# Designing a nanobody against a Phnomibacter antibiotic biosynthesis monooxygenase

The site on this antibiotic biosynthesis monooxygenase from Phnomibacter is a mostly helical surface where leucine, isoleucine and phenylalanine lie among glutamate, histidine and arginine. A binder has to cover the greasy side chains without leaving their polar and charged neighbors short of partners.

Target sequence: MQPLTRVVKLTLMPEHIEAFRQIFQEHKQHIAAFEGCLELNAYQDNQEPHVFFTISRWSHTQALDNYRYSEFFKLLWSRVKPMFAAKAVAHSMTVV

Starting binder, a 112-residue nanobody (VHH): EVQLVESGGGLVQAGGSLRLSCVASGITLSRSANAWYRQPPGNERDWVATIAGSDIKYADSVKGRFTVSRDNAKNTLYLQMNSLEPEDTATYYCWDLLAYIWGQGTLVTVSS

This is the structural model for those sequences.
């Protein structure tokens, strides 16, 4: 099984920027506790402060899928999705 | 109104046990993800455990010692804390994801 990197671009409504920062900080440890999560960080775009990228690294595809299809993720996503100004864009990638 | 009310905190000797309860009103815990957080004196709030449906996760520092559970009929979240150590001293907070609310906290003090 090959490790993968997952990048998600999130475009927030400006009024939700601080709420999103707080939500990520409060859930980072829980997300990182999923088996096979190797790294997890969020980054804010320096030029567009309403744009965030979450970058996570997973030991293999099933580890990421166990998180993405979890009850926790479903509930978290339903809570954060109304904060978005555009659809989230995600890529799962392998080191070249 | 929507409220989470924690209880069960107190003073306990190291190695001892406590069970915390969090009773919810105005929301249904089983439809959400619920968590325990704790804030040690003079420190930031730390994640302890989360329950969402059948999915249960623990912070590394409490694995094997703490158990989170939910009684849906009583709309109550529990934290069973065993093998307590002085570093477990904190105010423990109940939390609900969908309503995004905190309880008032219950103080746990673990003495040497």
């Amino acid at each position: 099984m090959q490790p993968l990197t997952r990048v998600v671009k999130l475009t927030l409504m400006p009024e939700h920027i601080e709420a999103f920062r707080q939500i990520f900080q409060e859930h980072k440890q829980h997300i990182a506790a999923f088996e096979g999560c190797l790294e997890l960080n969020a980054y804010q775009d320096n030029q567009e402060p309403h744009v965030f990228f979450t970058i996570s690294r997973w030991s293999h595809t099933q580890a990421l899928d166990n998180y993405r299809y979890s009850e926790f993720f479903k509930l978290l996503w339903s809570r954060v999705k109304p904060m978005f100004a555009a659809k989230a864009v995600a890529h799962s990638m392998t080191v070249v | 109104e929507v409220q989470l009310v924690e209880s069960g905190g107190g003073l306990v000797q190291a190695g001892g046990s406590l069970r915390l309860s969090c009773v919810a009103s105005g929301i249904t815990l089983s439809r959400s993800a619920n968590a325990w957080y704790r804030q040690p004196p003079g420190n930031e709030r730390d994640w302890v455990a989360t329950i969402a449906g059948s999915d249960i996760k623990y912070a590394d520092s409490v694995k094997g010692r703490f158990t989170v559970s939910r009684d849906n009929a009583k709309n109550t979240l529990y934290l069973q804390m065993n093998s307590l150590e002085p570093e477990d001293t904190a105010t423990y907070y109940c939390w609900d994801l969908l309503a995004y609310i905190w309880g008032q906290g219950t103080l746990v003090t673990v003495s040497s």

Numbering is sequential along each chain and follows no antibody scheme. All structures and binding changes here come from a computer model's assessment of each variant, and none is measured. Each trial makes one substitution in the parent, the best design up to that point.

At the start, the binder's CDR3 lies against target Ile23, Glu26, His27, Phe72, Leu75, Leu76 and Arg79, while CDR2 meets His30, Phe34, Glu71 and Phe72. Binder framework residues also take part: Tyr37 and Trp102 reach target Glu26, and Trp47 rests on target Gln29, His30 and Ala33.

## Trial 1: Leu97 to Ile

Leu97 to Ile in the binder is expected to lower affinity for the target. In the parent, this CDR3 leucine sits against target Phe72, Leu75 and Leu76. Isoleucine keeps the leucine contacts but loses Phe72. The two side chains are equally large, so shape is the likely cause: isoleucine branches closer to the backbone and may fill this patch less well.

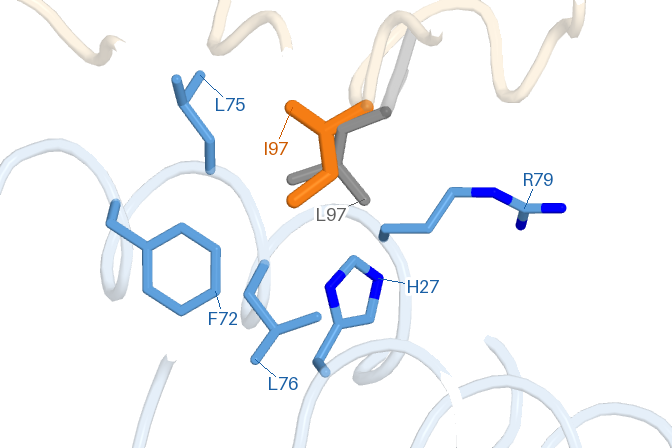
Leu97 to Ile near target Phe72, Leu75 and Leu76, with the old side chain in gray, the new one in orange and target residues in blue. The close-ups each come from a single predicted structure, whose polar contacts are dashed; the text goes by what most predictions agree on, which may be fewer bonds.

## Trial 2: Tyr100 to Trp

With Tyr100 changed to Trp, predicted affinity holds about level. The CDR3 tyrosine touches target Ile23, Glu26 and Arg79 and hydrogen bonds to Glu26. Tryptophan gives up Glu26, retains Ile23 and Arg79 and reaches His27, while binder Thr50 picks up target Phe72. Either the new contacts offset the lost hydrogen bond or that bond contributes little. The parent keeps tyrosine.

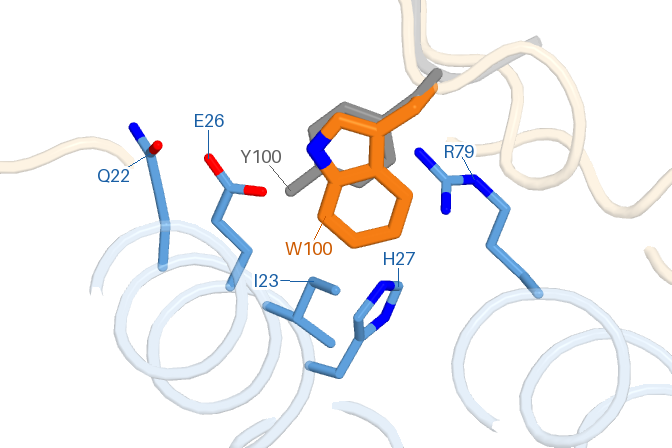
Tyr100 to Trp, with target Ile23, Glu26, His27 and Arg79.

## Trial 3: Tyr100 to Glu

For Tyr100 to Glu, modelled binding deteriorates relative to the parent. Glutamate forms a salt bridge with target Arg79, but it loses the Ile23 contact and the hydrogen bond to Glu26, and brings its negative charge close to that same glutamate. Repulsion and lost nonpolar contact probably outweigh the salt bridge.

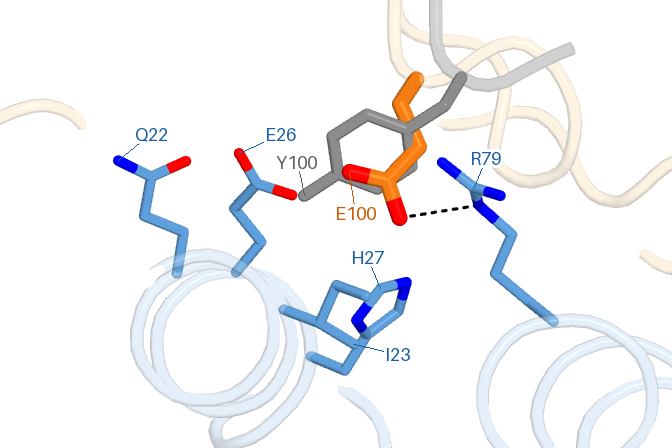
Tyr100 to Glu, with target Ile23, Glu26 and Arg79.

## Trial 4: Asp55 to Ser

Asp55 to Ser is expected to weaken the binder's affinity. The CDR2 aspartate only grazes target Phe34, Ser70 and Phe72, and the shorter, neutral serine makes no lasting contact. Such light contacts hardly explain the loss, which suggests that the carboxylate itself may matter.

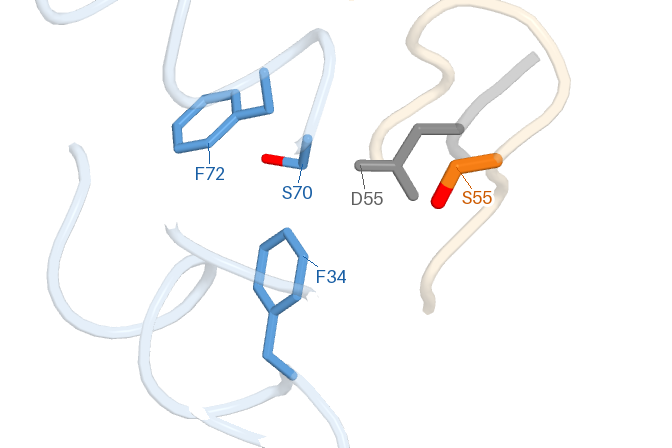
Asp55 to Ser, with target Phe34, Ser70 and Phe72.

## Trial 5: Asp55 to Thr

As a result of Asp55 to Thr, predicted affinity falls sharply. The model cannot place this variant reliably, so there are no new contacts to compare with the aspartate's. Threonine removes the charge and adds a branch next to the backbone, which might strain the loop, though no contact confirms this.

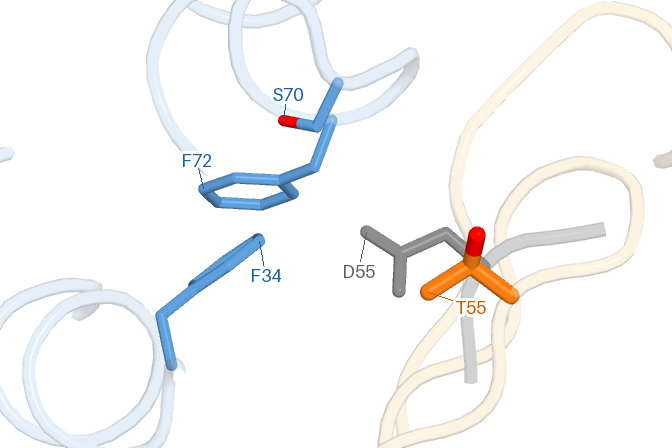
Asp55 to Thr, with target Phe34, Ser70 and Phe72.

## Trial 6: Asp55 to Arg

For Asp55 to Arg, computed binding is far poorer than the parent's. Again no dependable arrangement of the complex emerges. Arginine reverses the charge and needs much more room than aspartate, and either change could be responsible. Having the acidic target Glu71 nearby is evidently not enough to favor a positive residue.

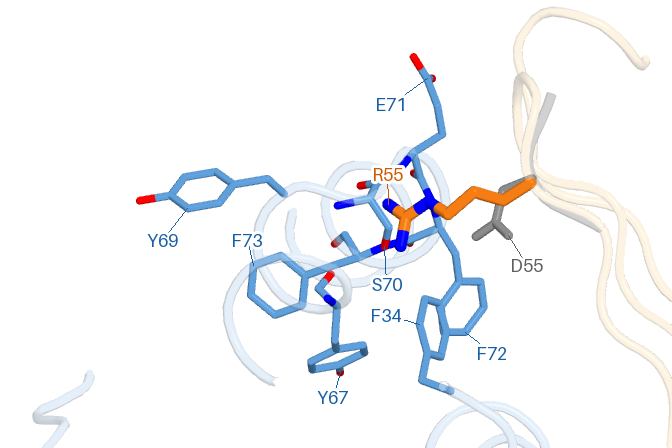
Asp55 to Arg, with the variant laid onto the parent's pose near target Phe34, Tyr67, Ser70, Glu71 and Phe72.

## Trial 7: Ala33 to Val

Ala33 to Val in the binder is expected to reduce affinity. This CDR1 alanine brushes target Phe72 and Leu75, and valine makes fuller contact with both and with Glu71. However, binder Ala52 loses Glu71 and Phe72, and binder Leu98 loses Leu75. The added bulk seems to gain its contacts at the expense of the neighboring loops.

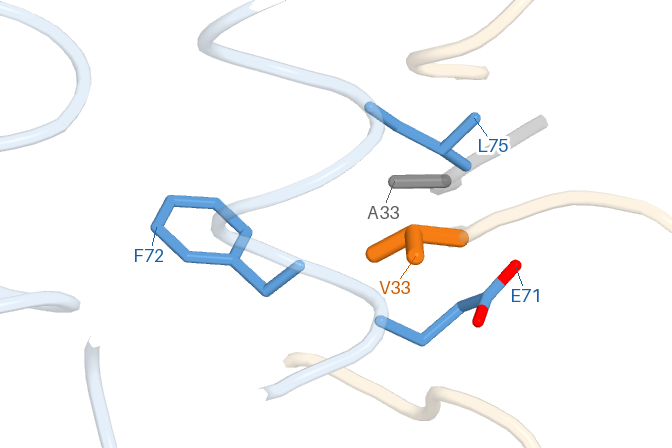
Binder Ala33 to Val, with target Glu71, Phe72 and Leu75.

## Trial 8: Asp55 to Gly

As a result of Asp55 to Gly, predicted affinity decreases. The binder shifts on the target, leaving glycine in faint contact with target Ala33, Phe34 and Glu35. Binder Tyr37 trades its hydrogen bond to the Glu26 backbone for a bond and contact with target His30. Binder Thr50 gains target Ala33, while binder Trp47 loses both His30 and Ala33. The aspartate may therefore help hold the binder in position.

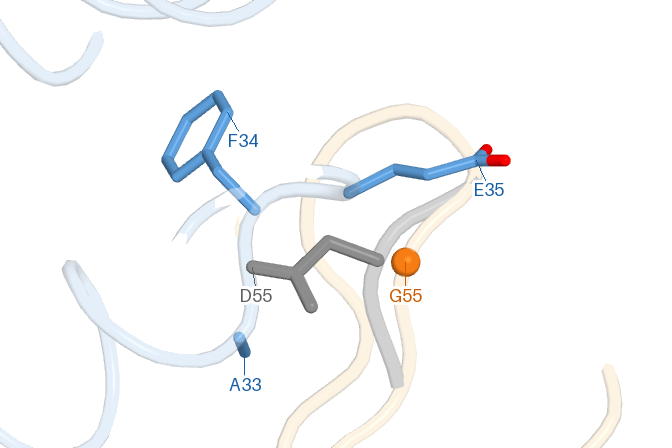
Asp55 to Gly, with the parent laid onto the variant's pose near target Ala33, Phe34 and Glu35.

## Trial 9: Asp55 to Asn

For Asp55 to Asn, modelled binding deteriorates severely. The model finds no trustworthy placement, so contacts cannot explain the result. Asparagine has nearly the shape of aspartate but carries a neutral amide, which points to the carboxylate as the feature that counts.

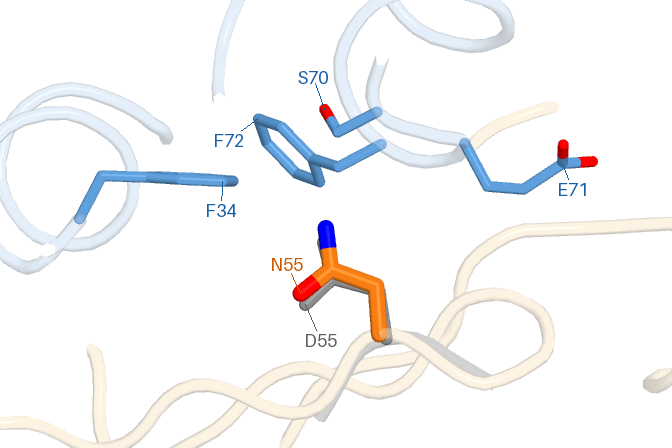
Asp55 to Asn, with target Phe34, Ser70, Glu71 and Phe72.

## Trial 10: Asp55 to Gln

Asp55 to Gln is expected to lower affinity for the target. Glutamine skims target Ser70 and loses the aspartate's light contacts with Phe34 and Phe72. A longer polar side chain without the charge appears to be no replacement for the acid.

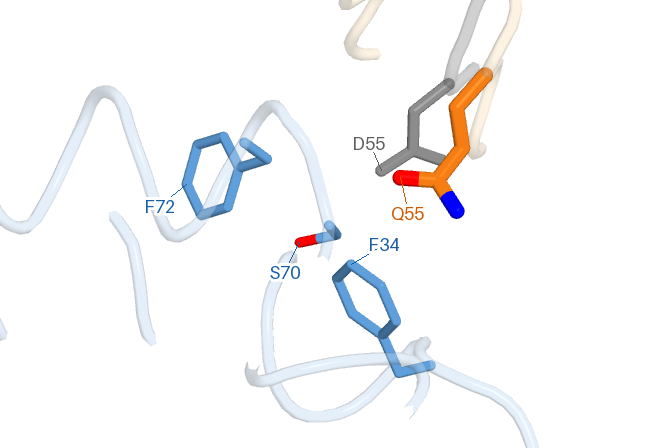
Asp55 to Gln, with target Phe34, Ser70 and Phe72.

## Trial 11: Tyr58 to Val

After Tyr58 to Val, predicted affinity stays about the same. This CDR2 tyrosine has only a glancing contact with target Ala33, and valine has no persistent one. The ring probably contributes little to the interface. With nothing gained, the starting design remains the parent.

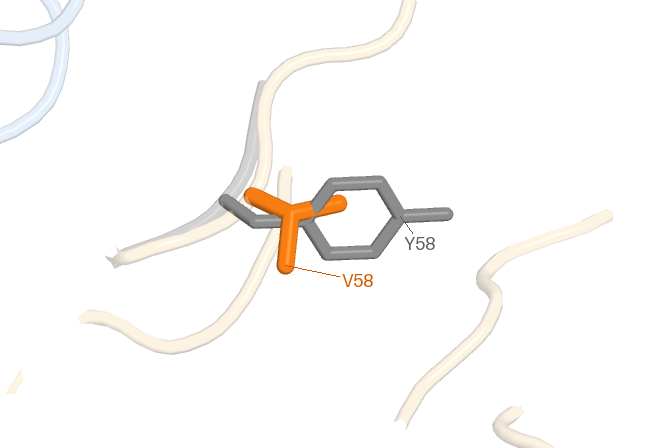
Tyr58 to Val, with no target residue close enough to be drawn.

## Trial 12: Tyr100 to Met

For Tyr100 to Met, modelled binding improves on the parent's. Methionine gives up the contact and hydrogen bond with target Glu26, keeps Ile23 and Arg79, and extends to Ala19 and Gln22. Elsewhere in CDR3, Trp95 gains a hydrogen bond to target His27, Leu97 comes against His27, and the Leu98 backbone hydrogen bonds to target Arg79. Binder Ala52 loses target Glu71, and Leu98 loses target Leu75.

A flexible nonpolar chain plausibly follows this helix better than either aromatic ring and lets the loop settle, without the repulsion that glutamate brings. Met100 is carried forward.

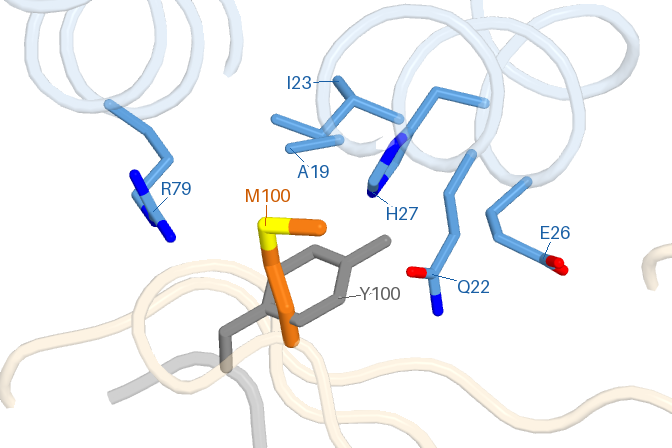
Tyr100 to Met, with target Ala19, Gln22, Ile23, Glu26 and Arg79.

## Trial 13: Asp55 to Glu

Asp55 to Glu in the binder is expected to raise affinity. In the Met100 parent, the aspartate hydrogen bonds to the backbone of target Glu71. Glutamate keeps that bond, adds one to the Phe72 backbone and lies against Ser70 and Glu71.

Backbone NH groups near the start of a helix are good partners for a carboxylate, and the longer side chain may reach them more easily. This would fit the losses with every non-acidic replacement, although those trials use the earlier parent. Glu55 is carried forward.

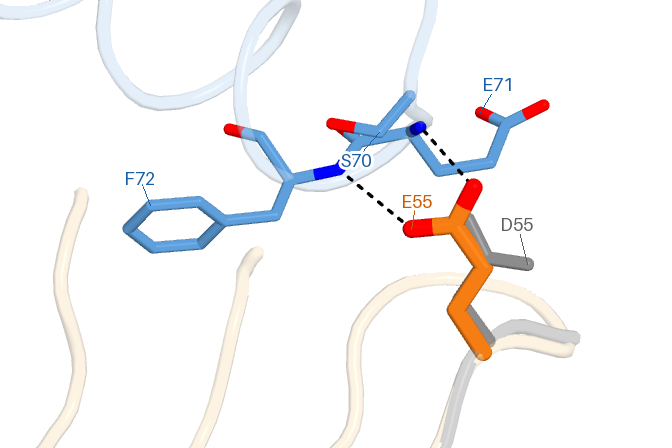
Asp55 to Glu, with target Ser70, Glu71 and Phe72.

## Trial 14: Leu97 to Ser

As a result of Leu97 to Ser, predicted affinity drops steeply. In the current parent, the leucine covers target His27, Leu75 and Leu76, whereas the serine variant cannot be positioned with any certainty. A small polar side chain presumably leaves this largely greasy patch unfilled. Together with the isoleucine trial, this suggests that both nonpolar bulk and shape matter here.

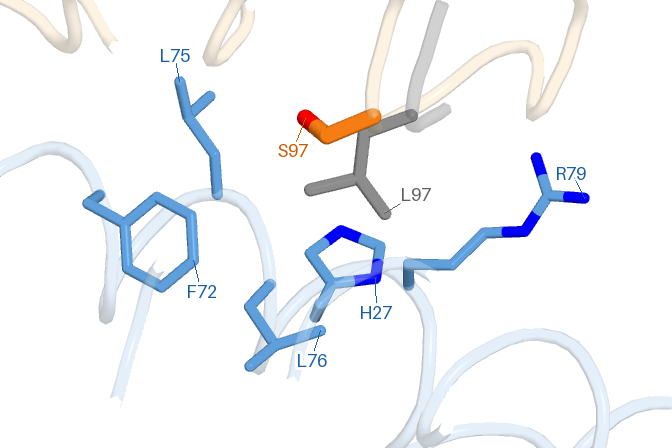
Leu97 to Ser, with target His27, Leu75 and Leu76.

## Trial 15: Ser32 to Tyr

For Ser32 to Tyr, computed binding is much weaker than the parent's. The CDR1 serine lies just within reach of target Leu75, and the tyrosine variant yields no reliable complex. The ring may crowd the target or disturb the binder's own loops, but the contacts do not settle which.

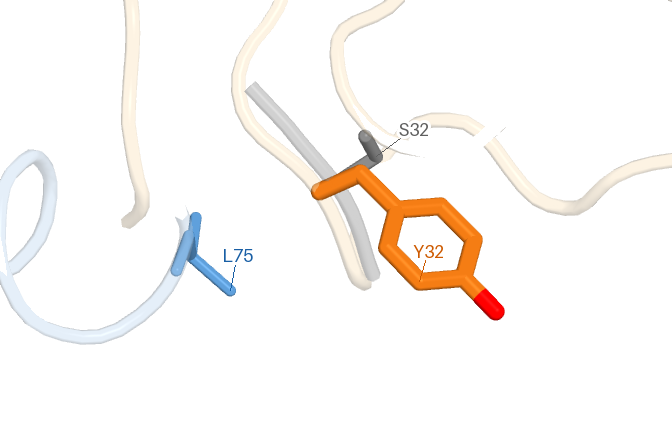
Ser32 to Tyr, with target Leu75.

## Trial 16: Lys57 to Trp

Lys57 to Trp in the binder is expected to increase affinity. The CDR2 lysine rests on target His30 and Phe34. Tryptophan keeps both and extends to Ser70 and Phe72, and binder Thr50 gains a hydrogen bond to His30. In exchange, binder Ala33 loses target Phe72, and binder Glu55 loses its Ser70 contact and its bond to the Phe72 backbone. A broad indole probably suits this aromatic cluster better than a thin, charged chain. Trp57 is carried forward.

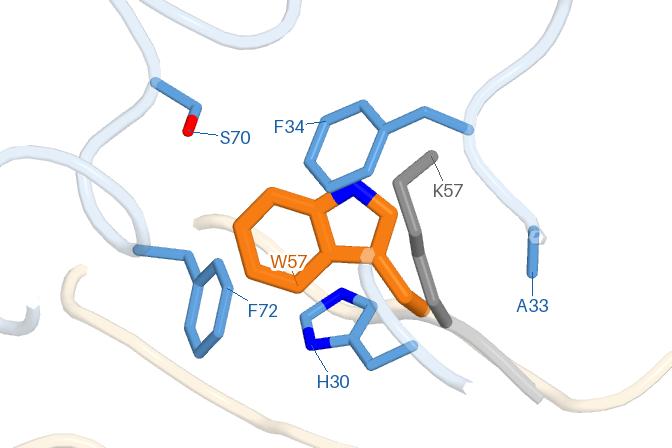
Lys57 to Trp, with target His30, Phe34, Ser70 and Phe72.

## The resulting design

The best design overall combines Tyr100 to Met, Asp55 to Glu and Lys57 to Trp. Its predicted binding is far better than that of the starting design, and its interface is modelled with confidence.

Final sequence: EVQLVESGGGLVQAGGSLRLSCVASGITLSRSANAWYRQPPGNERDWVATIAGSEIWYADSVKGRFTVSRDNAKNTLYLQMNSLEPEDTATYYCWDLLAMIWGQGTLVTVSS

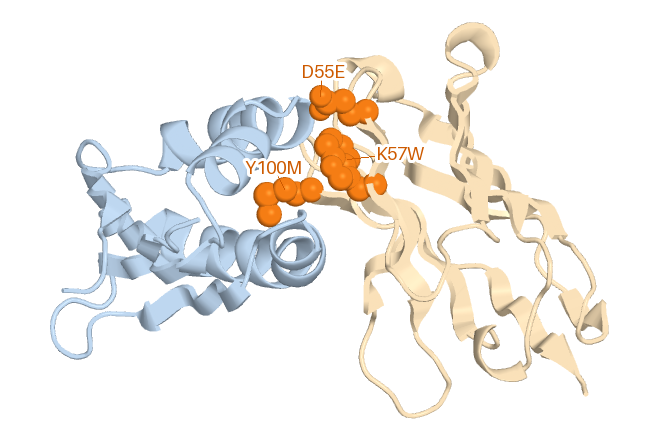
The whole final complex, with the target in pale blue, the binder in pale orange and the side chains that differ from the start as orange spheres.

## What this target wants from a binder

In CDR3, the predictions favor leucine at position 97, against target His27, Leu75, Leu76 and Arg79, and a flexible nonpolar methionine at 100, along target Ala19, Gln22, Ile23 and Arg79. In CDR2, they favor tryptophan at 57, across target His30, Phe34, Ser70 and Phe72, and an acid at 55, preferably glutamate, bonding to the target Glu71 backbone.

The binder's Tyr37, Trp47, Thr50, Ala52, Trp95, Leu98 and Trp102 complete the modelled interface, with hydrogen bonds to target Glu26, His27, Gln29, His30 and Arg79. These positions are not varied, so their preferences remain unknown. Position 58 appears tolerant, accepting valine with little predicted change.

The predictions argue against isoleucine or a small polar residue at binder position 97, a negative charge at 100 beside target Glu26, and a neutral or positive residue at 55. They also favor keeping binder positions 32 and 33 small, since the larger side chains tried there are both expected to weaken binding.